Interviewer: What surface does the binder cover on this target, a chitin-binding type-3 domain-containing protein?

Designer: It covers a patch of short strands and the loops between them, with a helix along one edge. The 72-residue minibinder meets it with its second and third helices and the loop that joins them.

Interviewer: Here is the target sequence, which may be a single domain of the protein: MYAERAVATMARYRQTAATATDEAAVKSPELFPVWDAGGASYAVGDRVRYGELLYRCLTAHTSQDSWTPDAAPSLWVRIDDPAVEWPEWRQPTGSTDAYPKGSKVSHKGKHYISQIDANTTEPGTDERWWKEAE

And here is the starting binder: QVDEAELARMSDYDLRIYAAERAQRLIRERRRARGEDIEPGGSIDIDPAELAELEEGQREARRERRRARRRQ

Backbone model:
Amino acid sequence: MYAERAVATMARYRQTAATATDEAAVKSPELFPVWDAGGASYAVGDRVRYGELLYRCLTAHTSQDSWTPDAAPSLWVRIDDPAVEWPEWRQPTGSTDAYPKGSKVSHKGKHYISQIDANTTEPGTDERWWKEAE
Amino acid sequence: QVDEAELARMSDYDLRIYAAERAQRLIRERRRARGEDIEPGGSIDIDPAELAELEEGQREARRERRRARRRQ
């Protein structure tokens, strides 16, 4: 009962973490898998822990032991908590990954700030929802 | 397909993503031109020469942004 509820809660957190923005992800790195050197298949956008830091996959590849996230900057980028000021916008799938008001994103090389809560819209279509910064 | 003003505004993080996407497109196009059947977004076995090319693409993108920033 209590253990089952705790397990279900963690499973939901891990599903939410898999769809989270990079800004949100750096706040809960323990929810992401440890980097696997043993021939794991990584897709663009996958996030892993390595050396207590969180990295995002930039190039789809099969892992190998010499291509660690810190040694392969073309394959992985470190996600810097609070240094990630303008994370790339991603289309939200629902309310759990919608952007709050004040969220900062990059889209097509421009910076935007959400003007509304629960923002699921694409930046660059209407200033009422996303306002271009700078 | 990014203009100079956009390039000049990119953070280090955004530049890394931009350069990786560009270099991946070039590698995939070259593999297709060689007759390899590469699906977009699929798992691929990058070889060491391709990794070196990706790394050079990262360095070139940084040089391009530096030049763009001087012109802005």
């Amino acid at each position: 009962m209590y253990a089952e509820r705790a397990v279900a809660t963690m499973a939901r957190y891990r599903q939410t973490a898999a769809t989270a923005t990079d800004e949100a992800a750096v706040k809960s790195p323990e929810l992401f898998p440890v980097w696997d050197a043993g021939g794991a298949s990584y897709a663009v956008g996958d996030r892993v822990r390595y050396g207590e830091l969180l990295y995002r996959c930039l190039t789809a590849h099969t892992s190998q032991d010499s291509w660690t996230p810190d040694a392969a900057p073309s394959l992985w980028v470190r996600i810097d908590d609070p240094a990630v000021e303008w994370p790339e916008w991603r289309q939200p799938t629902g309310s759990t990954d919608a952007y709050p008001k004040g969220s900062k994103v990059s889209h097509k090389g421009k910076h935007y700030i959400s003007q509304i809560d629960a923002n699921t819209t694409e930046p660059g279509t209407d200033e009422r929802w996303w306002k271009e910064a700078e | 397909q990014v203009d100079e003003a956009e390039l000049a505004r990119m953070s280090d993080y955004d530049l890394r993503i931009y350069a990786a996407e560009r270099a991946q497109r070039l590698i995939r196009e070259r593999r297709r031109a060689r007759g390899e059947d590469i699906e977009p977004g699929g798992s691929i076995d990058i070889d060491p020469a391709e990794l070196a090319e990706l790394e050079e693409g990262q360095r070139e993108a940084r040089r391009e942004r530096r030049r763009a920033r001087r012109r802005q």

How are edits judged?

Designer: Each round edits the running best and is compared with it. Every structure and outcome here is a computer prediction, and binding has not been measured.

Interviewer: Round 1 is Y13D, in the second helix. What happens?

Designer: Predicted affinity falls steeply. The tyrosine hydrogen-bonds to target D22 and rests against target V77, whereas the aspartate variant cannot be placed reliably. Losing the ring and bringing a negative charge near D22 probably both hurt. The starting design stays.

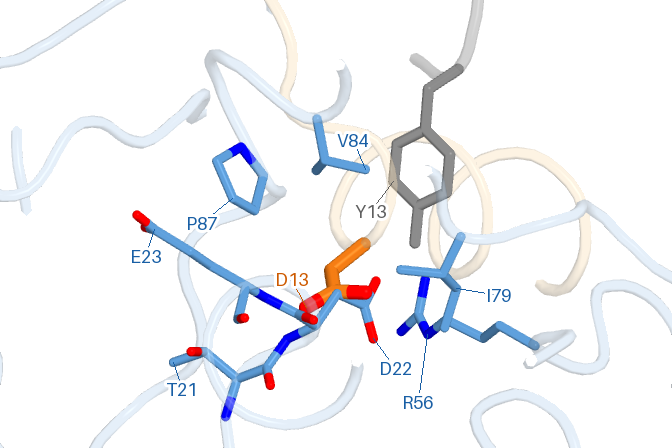
Y13D near target D22, R56 and V84, with the old side chain gray, the new one orange and target residues blue. The close-ups each come from a single predicted structure, whose polar contacts are dashed; the text goes by what most predictions agree on, which may be fewer bonds.

Interviewer: What about E55D, in the third helix, for round 2?

Designer: It is predicted to weaken binding. The glutamate lies against target P73 and S74, hydrogen-bonding to both the backbone and side chain of S74. With aspartate, the binding arrangement is uncertain. The charge is unchanged, so shorter reach is the likely problem.

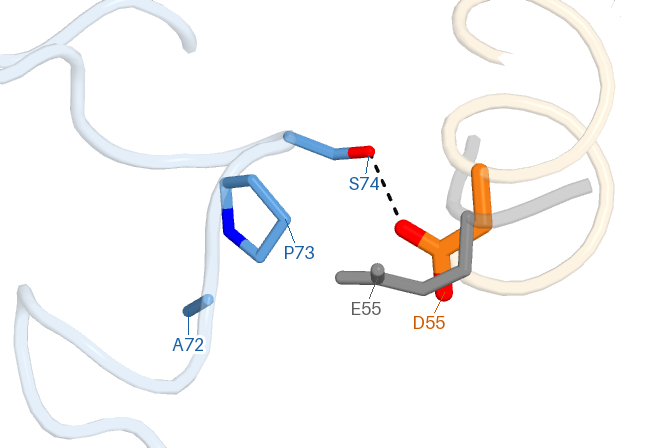
E55D beside target A72, P73 and S74.

Interviewer: Round 3 makes S43T in the connecting loop.

Designer: Predicted affinity rises, and this becomes the running best. Serine only grazes target S41 and T62, while threonine settles against target S41 and H61 as the binder shifts. Its extra methyl group may supply useful contact surface without sacrificing the hydroxyl.

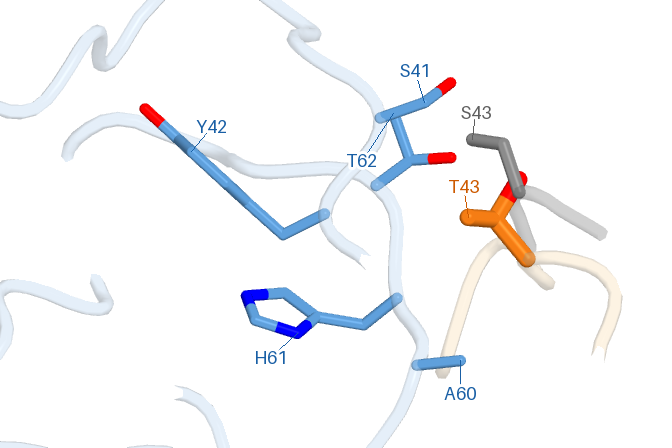
S43T with target S41, H61 and T62.

Interviewer: Round 4 combines two loop edits with one in the third helix: G41D/D45V/L54M. How does that fare?

Designer: It is predicted to strengthen binding greatly, so all three join S43T in the running best. Binder G41 brushes target A60, and its replacement has no consistent partner. At position 45, a hydrogen bond to target T62 gives way to valine packing against target A60 and H61, whose methyl group and ring could suit a nonpolar neighbor. M54 keeps the leucine's contact with target T59 and adds target S74, both by packing and through a hydrogen bond from its own backbone.

The binder also moves. Its I17 gains contact with target L58, while its I46 packs against target T59 and its Q24 hydrogen-bonds to that threonine. Binder T43 leaves target H61, and binder E55 stops packing against S74. This round alone cannot divide the credit among the edits.

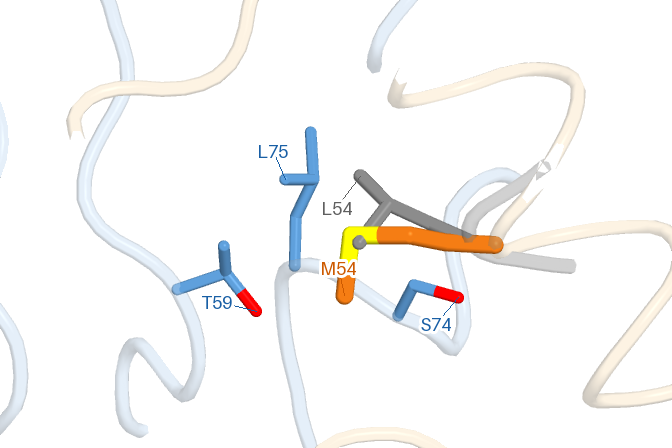
L54M with target T59, S74 and L75.

Interviewer: Round 5 brings Y13F/E21A/V45L.

Designer: Predicted affinity drops sharply. In the running best, Y13 hydrogen-bonds to target R56 and lies against target V77 and V84. Phenylalanine touches target V77 and I79 but lacks the hydroxyl for that bond. E21A, also in the second helix, removes a salt bridge to target R14, while binder L45 keeps the valine's partners. The lost polar links are plausible causes, though neither is isolated.

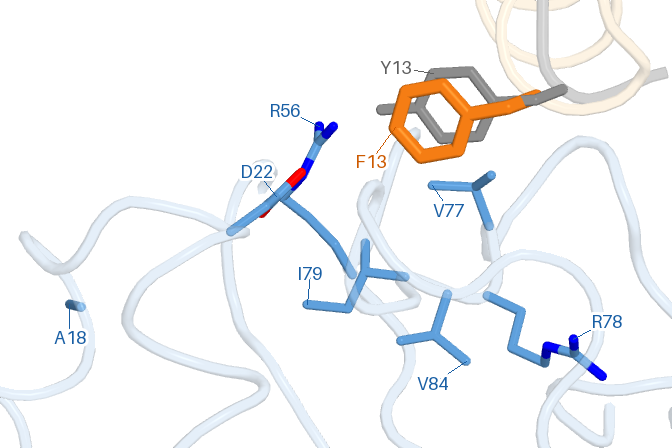
Y13F among target R56, V77, I79 and V84.

Interviewer: And A20H, in the second helix, in round 6?

Designer: Binding is predicted to weaken greatly. The alanine sits against target L58, and with histidine no dependable complex emerges. I infer that the helix passes too close to the target here for a ring to replace a methyl group.

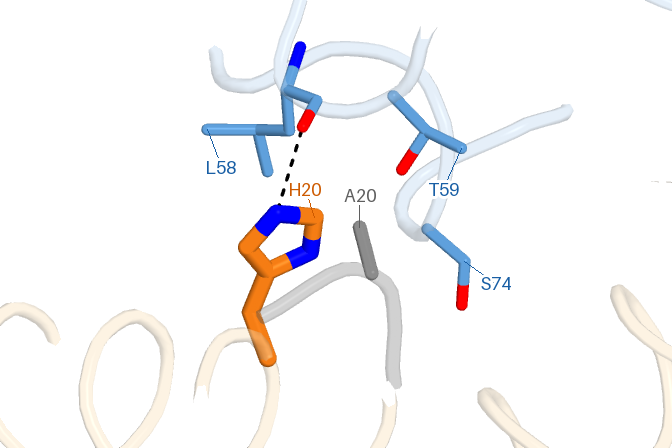
A20H near target L58, T59 and S74.

Interviewer: Round 7 tries L51I in the third helix.

Designer: That brings a large fall in predicted affinity. Both side chains contact target W67 and L75, but the binder shifts: its M54 loses the backbone hydrogen bond to target S74, while its E55 gains packing there. Isoleucine branches closer to the backbone, which may alter how the helix seats.

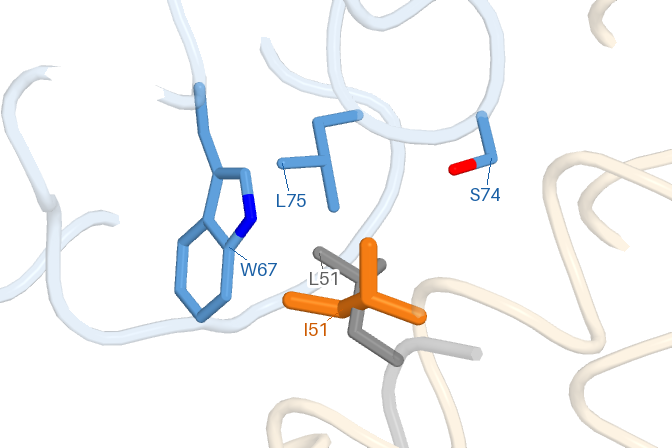
L51I with target W67, S74 and L75.

Interviewer: What comes of R9V/E21D/Q58L in round 8?

Designer: Predicted affinity falls a long way. Position 9, in the first helix, has no lasting target contact either way. The shorter D21 loses the salt bridge to target R14. In the third helix, binder Q58 touches target P73 and S74 and hydrogen-bonds to the P73 backbone, whereas leucine retains only the P73 packing. The binder also shifts, taking its I17 off target L58 and its E55 off target A72. No single edit can be blamed.

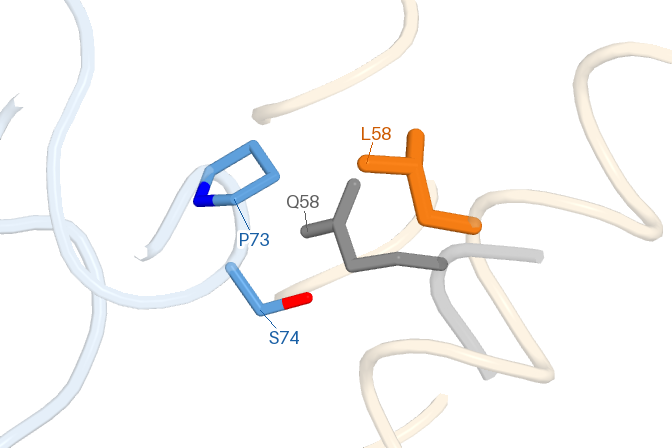
Q58L beside target P73 and S74.

Interviewer: Round 9 is I46P, in the loop.

Designer: It is predicted to weaken binding severely. Isoleucine nestles against target T59, H61 and L75, and its backbone hydrogen-bonds to that of target A60. The proline variant has no trustworthy placement. Proline lacks a backbone NH and restricts the chain, so it could disrupt both the pairing and the packing.

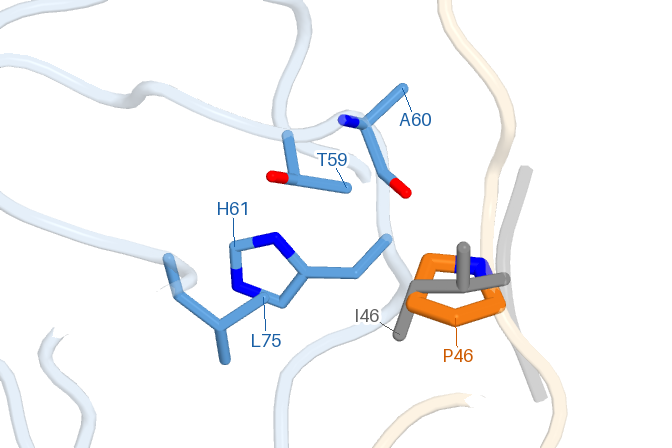
I46P among target T59, A60, H61 and L75.

Interviewer: How does Q58H do in round 10?

Designer: Predicted affinity is essentially unchanged, and the running best keeps glutamine. Histidine stays against target P73 but gives up the hydrogen bond to its backbone and the contact with target S74. Those two interactions seem dispensable, at least with histidine here.

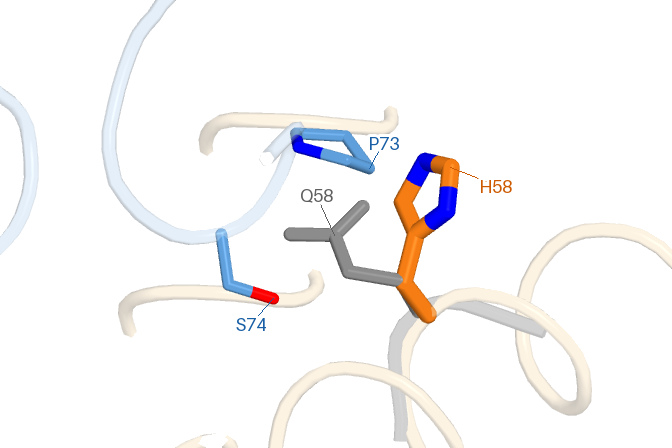
Q58H beside target P73 and S74.

Interviewer: Round 11 applies Y13D to the present running best.

Designer: Predicted affinity again falls steeply. Aspartate still touches target V77 but loses target V84 and the hydrogen bond to target R56. The binder shifts, and its Q58 loses the bond to target P73. An acid might seem a natural partner for arginine, but this one is probably too short to replace tyrosine.

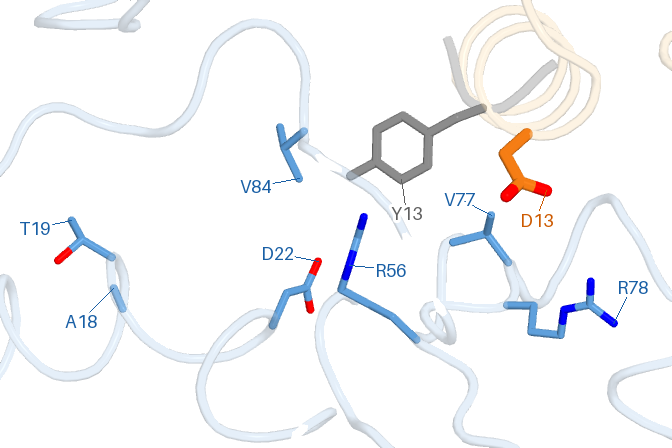
Y13D with target D22, R56, V77 and V84.

Interviewer: And Y13F/I46V/M54Q in round 12?

Designer: Much weaker binding is predicted, with no reliable arrangement of the complex. The edits remove the hydroxyl that bonds to target R56, trim the side chain lying against target T59, H61 and L75, and put a polar amide where methionine meets target T59 and S74. Any of these could contribute.

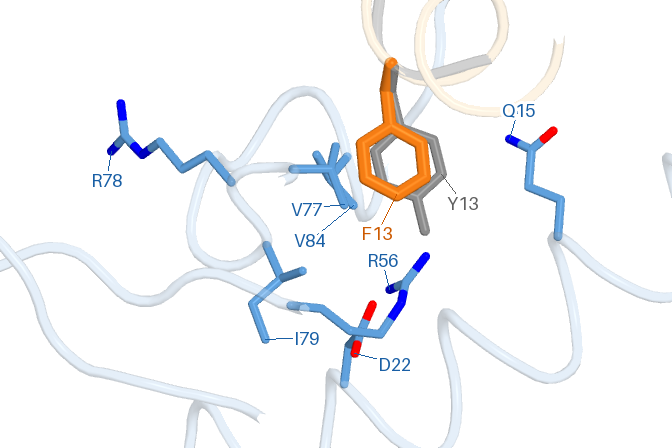
Y13F near target R56, V77 and V84.

Interviewer: Round 13 makes M54T alone.

Designer: Predicted affinity falls markedly. Threonine hydrogen-bonds to target S74 but loses methionine's packing against target T59 and S74. As the binder moves, its I17 leaves target L58, and its Q24 and Q58 lose hydrogen bonds to target T59 and P73, respectively. Binder R16 gains a bond to the P73 backbone and binder E55 gains packing against S74, apparently too little to make up for the long side chain.

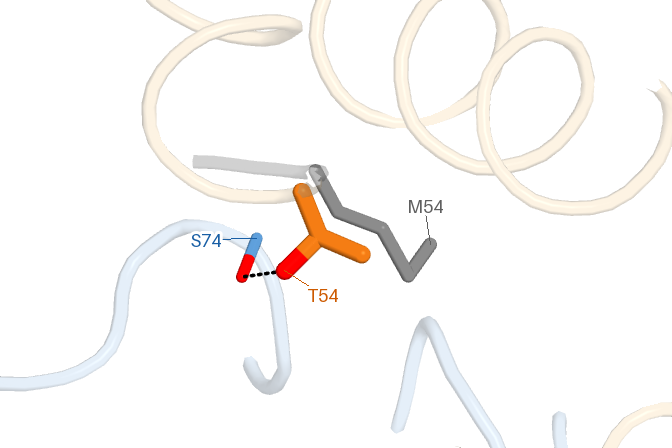
M54T next to target S74.

Interviewer: What does R16Y, in the second helix, do in round 14?

Designer: It is expected to weaken binding greatly. Arginine stretches along target P73 and V77 and hydrogen-bonds to the backbone of target W76. With tyrosine, the binder's position is unresolved. A rigid ring probably cannot reproduce that flexible stem and hydrogen-donating tip.

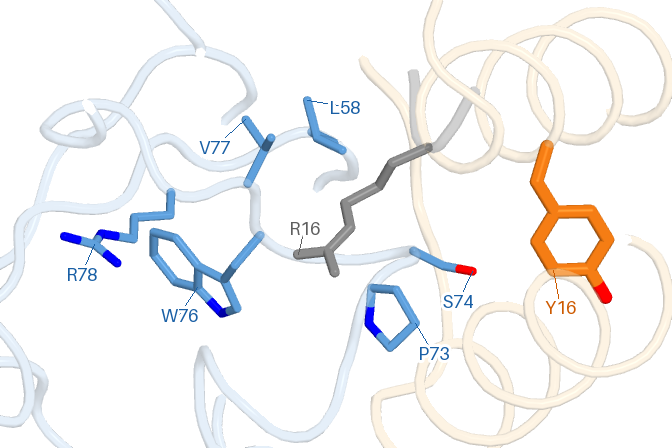
R16Y with target P73, W76 and V77.

Interviewer: Round 15 is Y13L/D14Q/Q58E.

Designer: Predicted affinity drops heavily, and the new contacts are too uncertain to describe. Leucine cannot make tyrosine's bond to target R56, and glutamate lacks the amide with which glutamine bonds to the backbone of target P73. Binder D14, in the second helix, has no regular partner to lose. Position 13 is a reasonable suspect, but the effects are entangled.

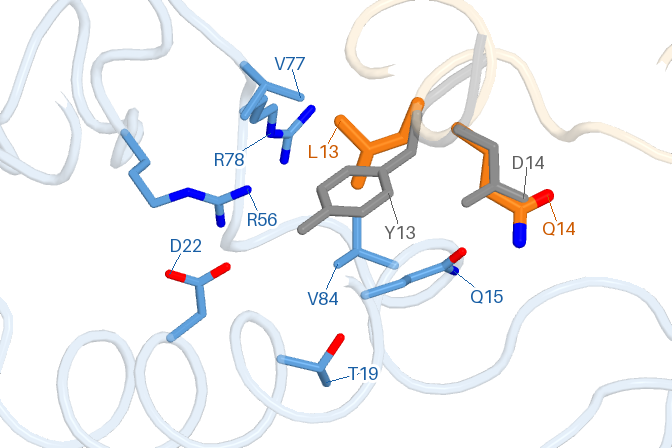
Y13L/D14Q near target Q15, D22, R56 and V77.

Interviewer: Round 16, M54L, restores the starting residue. What follows?

Designer: A large fall in predicted affinity. Leucine keeps target T59 but loses both the packing and the hydrogen bond at target S74. In the shifted complex, binder Q24 loses its bond to T59, and binder E55 stops packing against target A72 and P73. New contacts from binder D12, Y13 and R16 to target P100, I79 and P73, respectively, do not compensate. This isolates one edit from round 4 and shows that methionine matters in this design, perhaps because its unbranched chain can span T59 and S74.

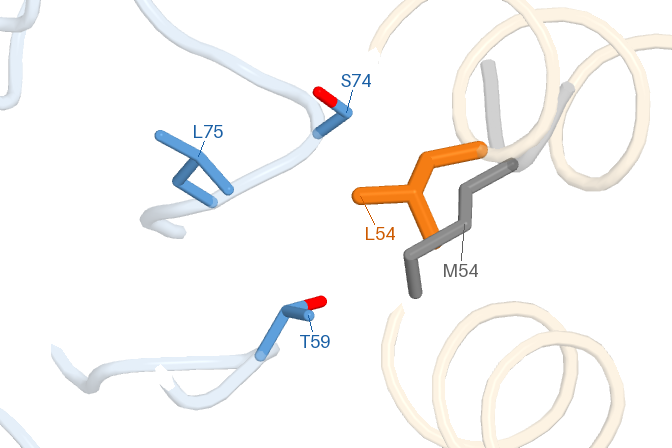
M54L with target T59, S74 and L75.

Interviewer: How about E6L/I17V/E21D in round 17?

Designer: Binding is predicted to weaken. Position 6, in the first helix, has no stable target contact before or after. In the second helix, I17 presses against target L58, whereas the smaller valine only skims target Q15, R56 and L58. Binder D21 again misses the salt bridge to target R14. Either shortening could explain the loss.

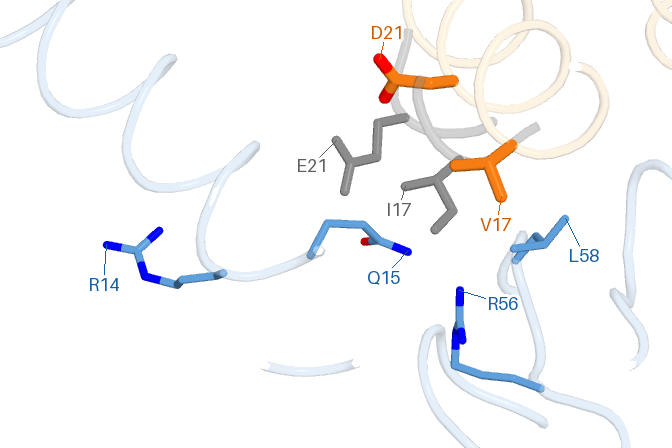
I17V/E21D with target R14, Q15, R56 and L58.

Interviewer: Round 18 puts Q24D in the second helix.

Designer: Predicted affinity falls sharply. Glutamine hydrogen-bonds to the backbone of target L58 and to target T59, which it also leans against. The aspartate variant finds no convincing fit, plausibly because it is shorter and cannot donate hydrogen bonds as an amide does.

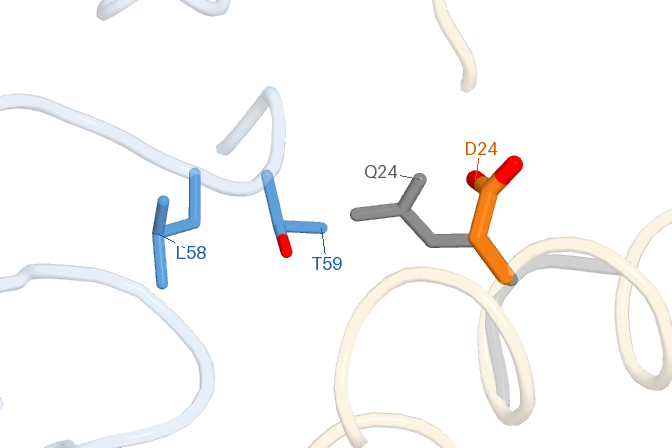
Q24D beside target L58 and T59.

Interviewer: And I44L/E55D/Q58H in round 19?

Designer: Together they are predicted to weaken binding. Loop position 44 only grazes target A60 with either residue. Binder D55 still hydrogen-bonds to target S74 but loses glutamate's packing against target A72 and P73. Binder H58 keeps only the P73 packing, and a shift takes binder I17 off target L58. Since Q58H alone is neutral and E55D hurts the starting design, E55D is the likeliest cause.

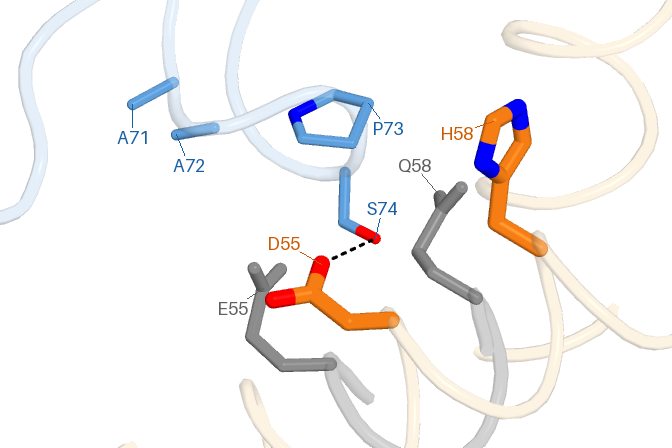
E55D/Q58H with target A72, P73 and S74.

Interviewer: Which design is best overall?

Designer: The one from round 4, carrying G41D/S43T/D45V/L54M. Its predicted affinity is far above the start's, and its interface is modelled with confidence. Its sequence is: QVDEAELARMSDYDLRIYAAERAQRLIRERRRARGEDIEPDGTIVIDPAELAEMEEGQREARRERRRARRRQ

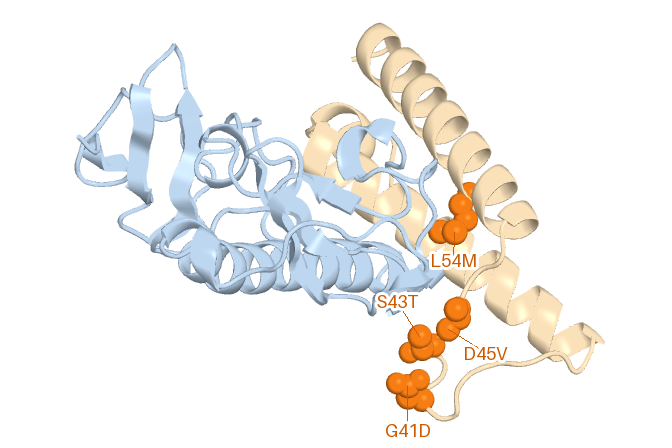
The whole final complex, with the target pale blue, the binder pale orange and side chains that differ from the start as orange spheres.

Interviewer: So what does this target want from a binder?

Designer: Along the binder's second helix, the predictions favor side chains that both pack and hydrogen-bond: tyrosine at 13 for target R56, V77 and V84, arginine at 16 for target P73 and the W76 backbone, and glutamine at 24 for target L58 and T59. Small alanine suits position 20. Isoleucine at 17 against target L58 and glutamate at 21 opposite target R14 also look useful, though that evidence comes from combined edits.

In the loop, they favor isoleucine at 46, with its backbone paired to target A60. Threonine at 43 helps when introduced, although its packing does not persist. Binder V45 covers target A60 and H61, but neither it nor binder D41 is tested alone.

In the third helix, they favor leucine at 51 against target W67 and L75, methionine at 54 across target T59 and S74, and glutamate at 55 along the target's A72 to S74 loop. Position 58 accepts glutamine or histidine.

The predictions argue against aspartate in place of the longer polar side chains, histidine at 20, tyrosine at 16 and proline at 46. Even mild swaps such as L51I and M54L are costly, which suggests that this surface needs nonpolar side chains of a particular length and branching.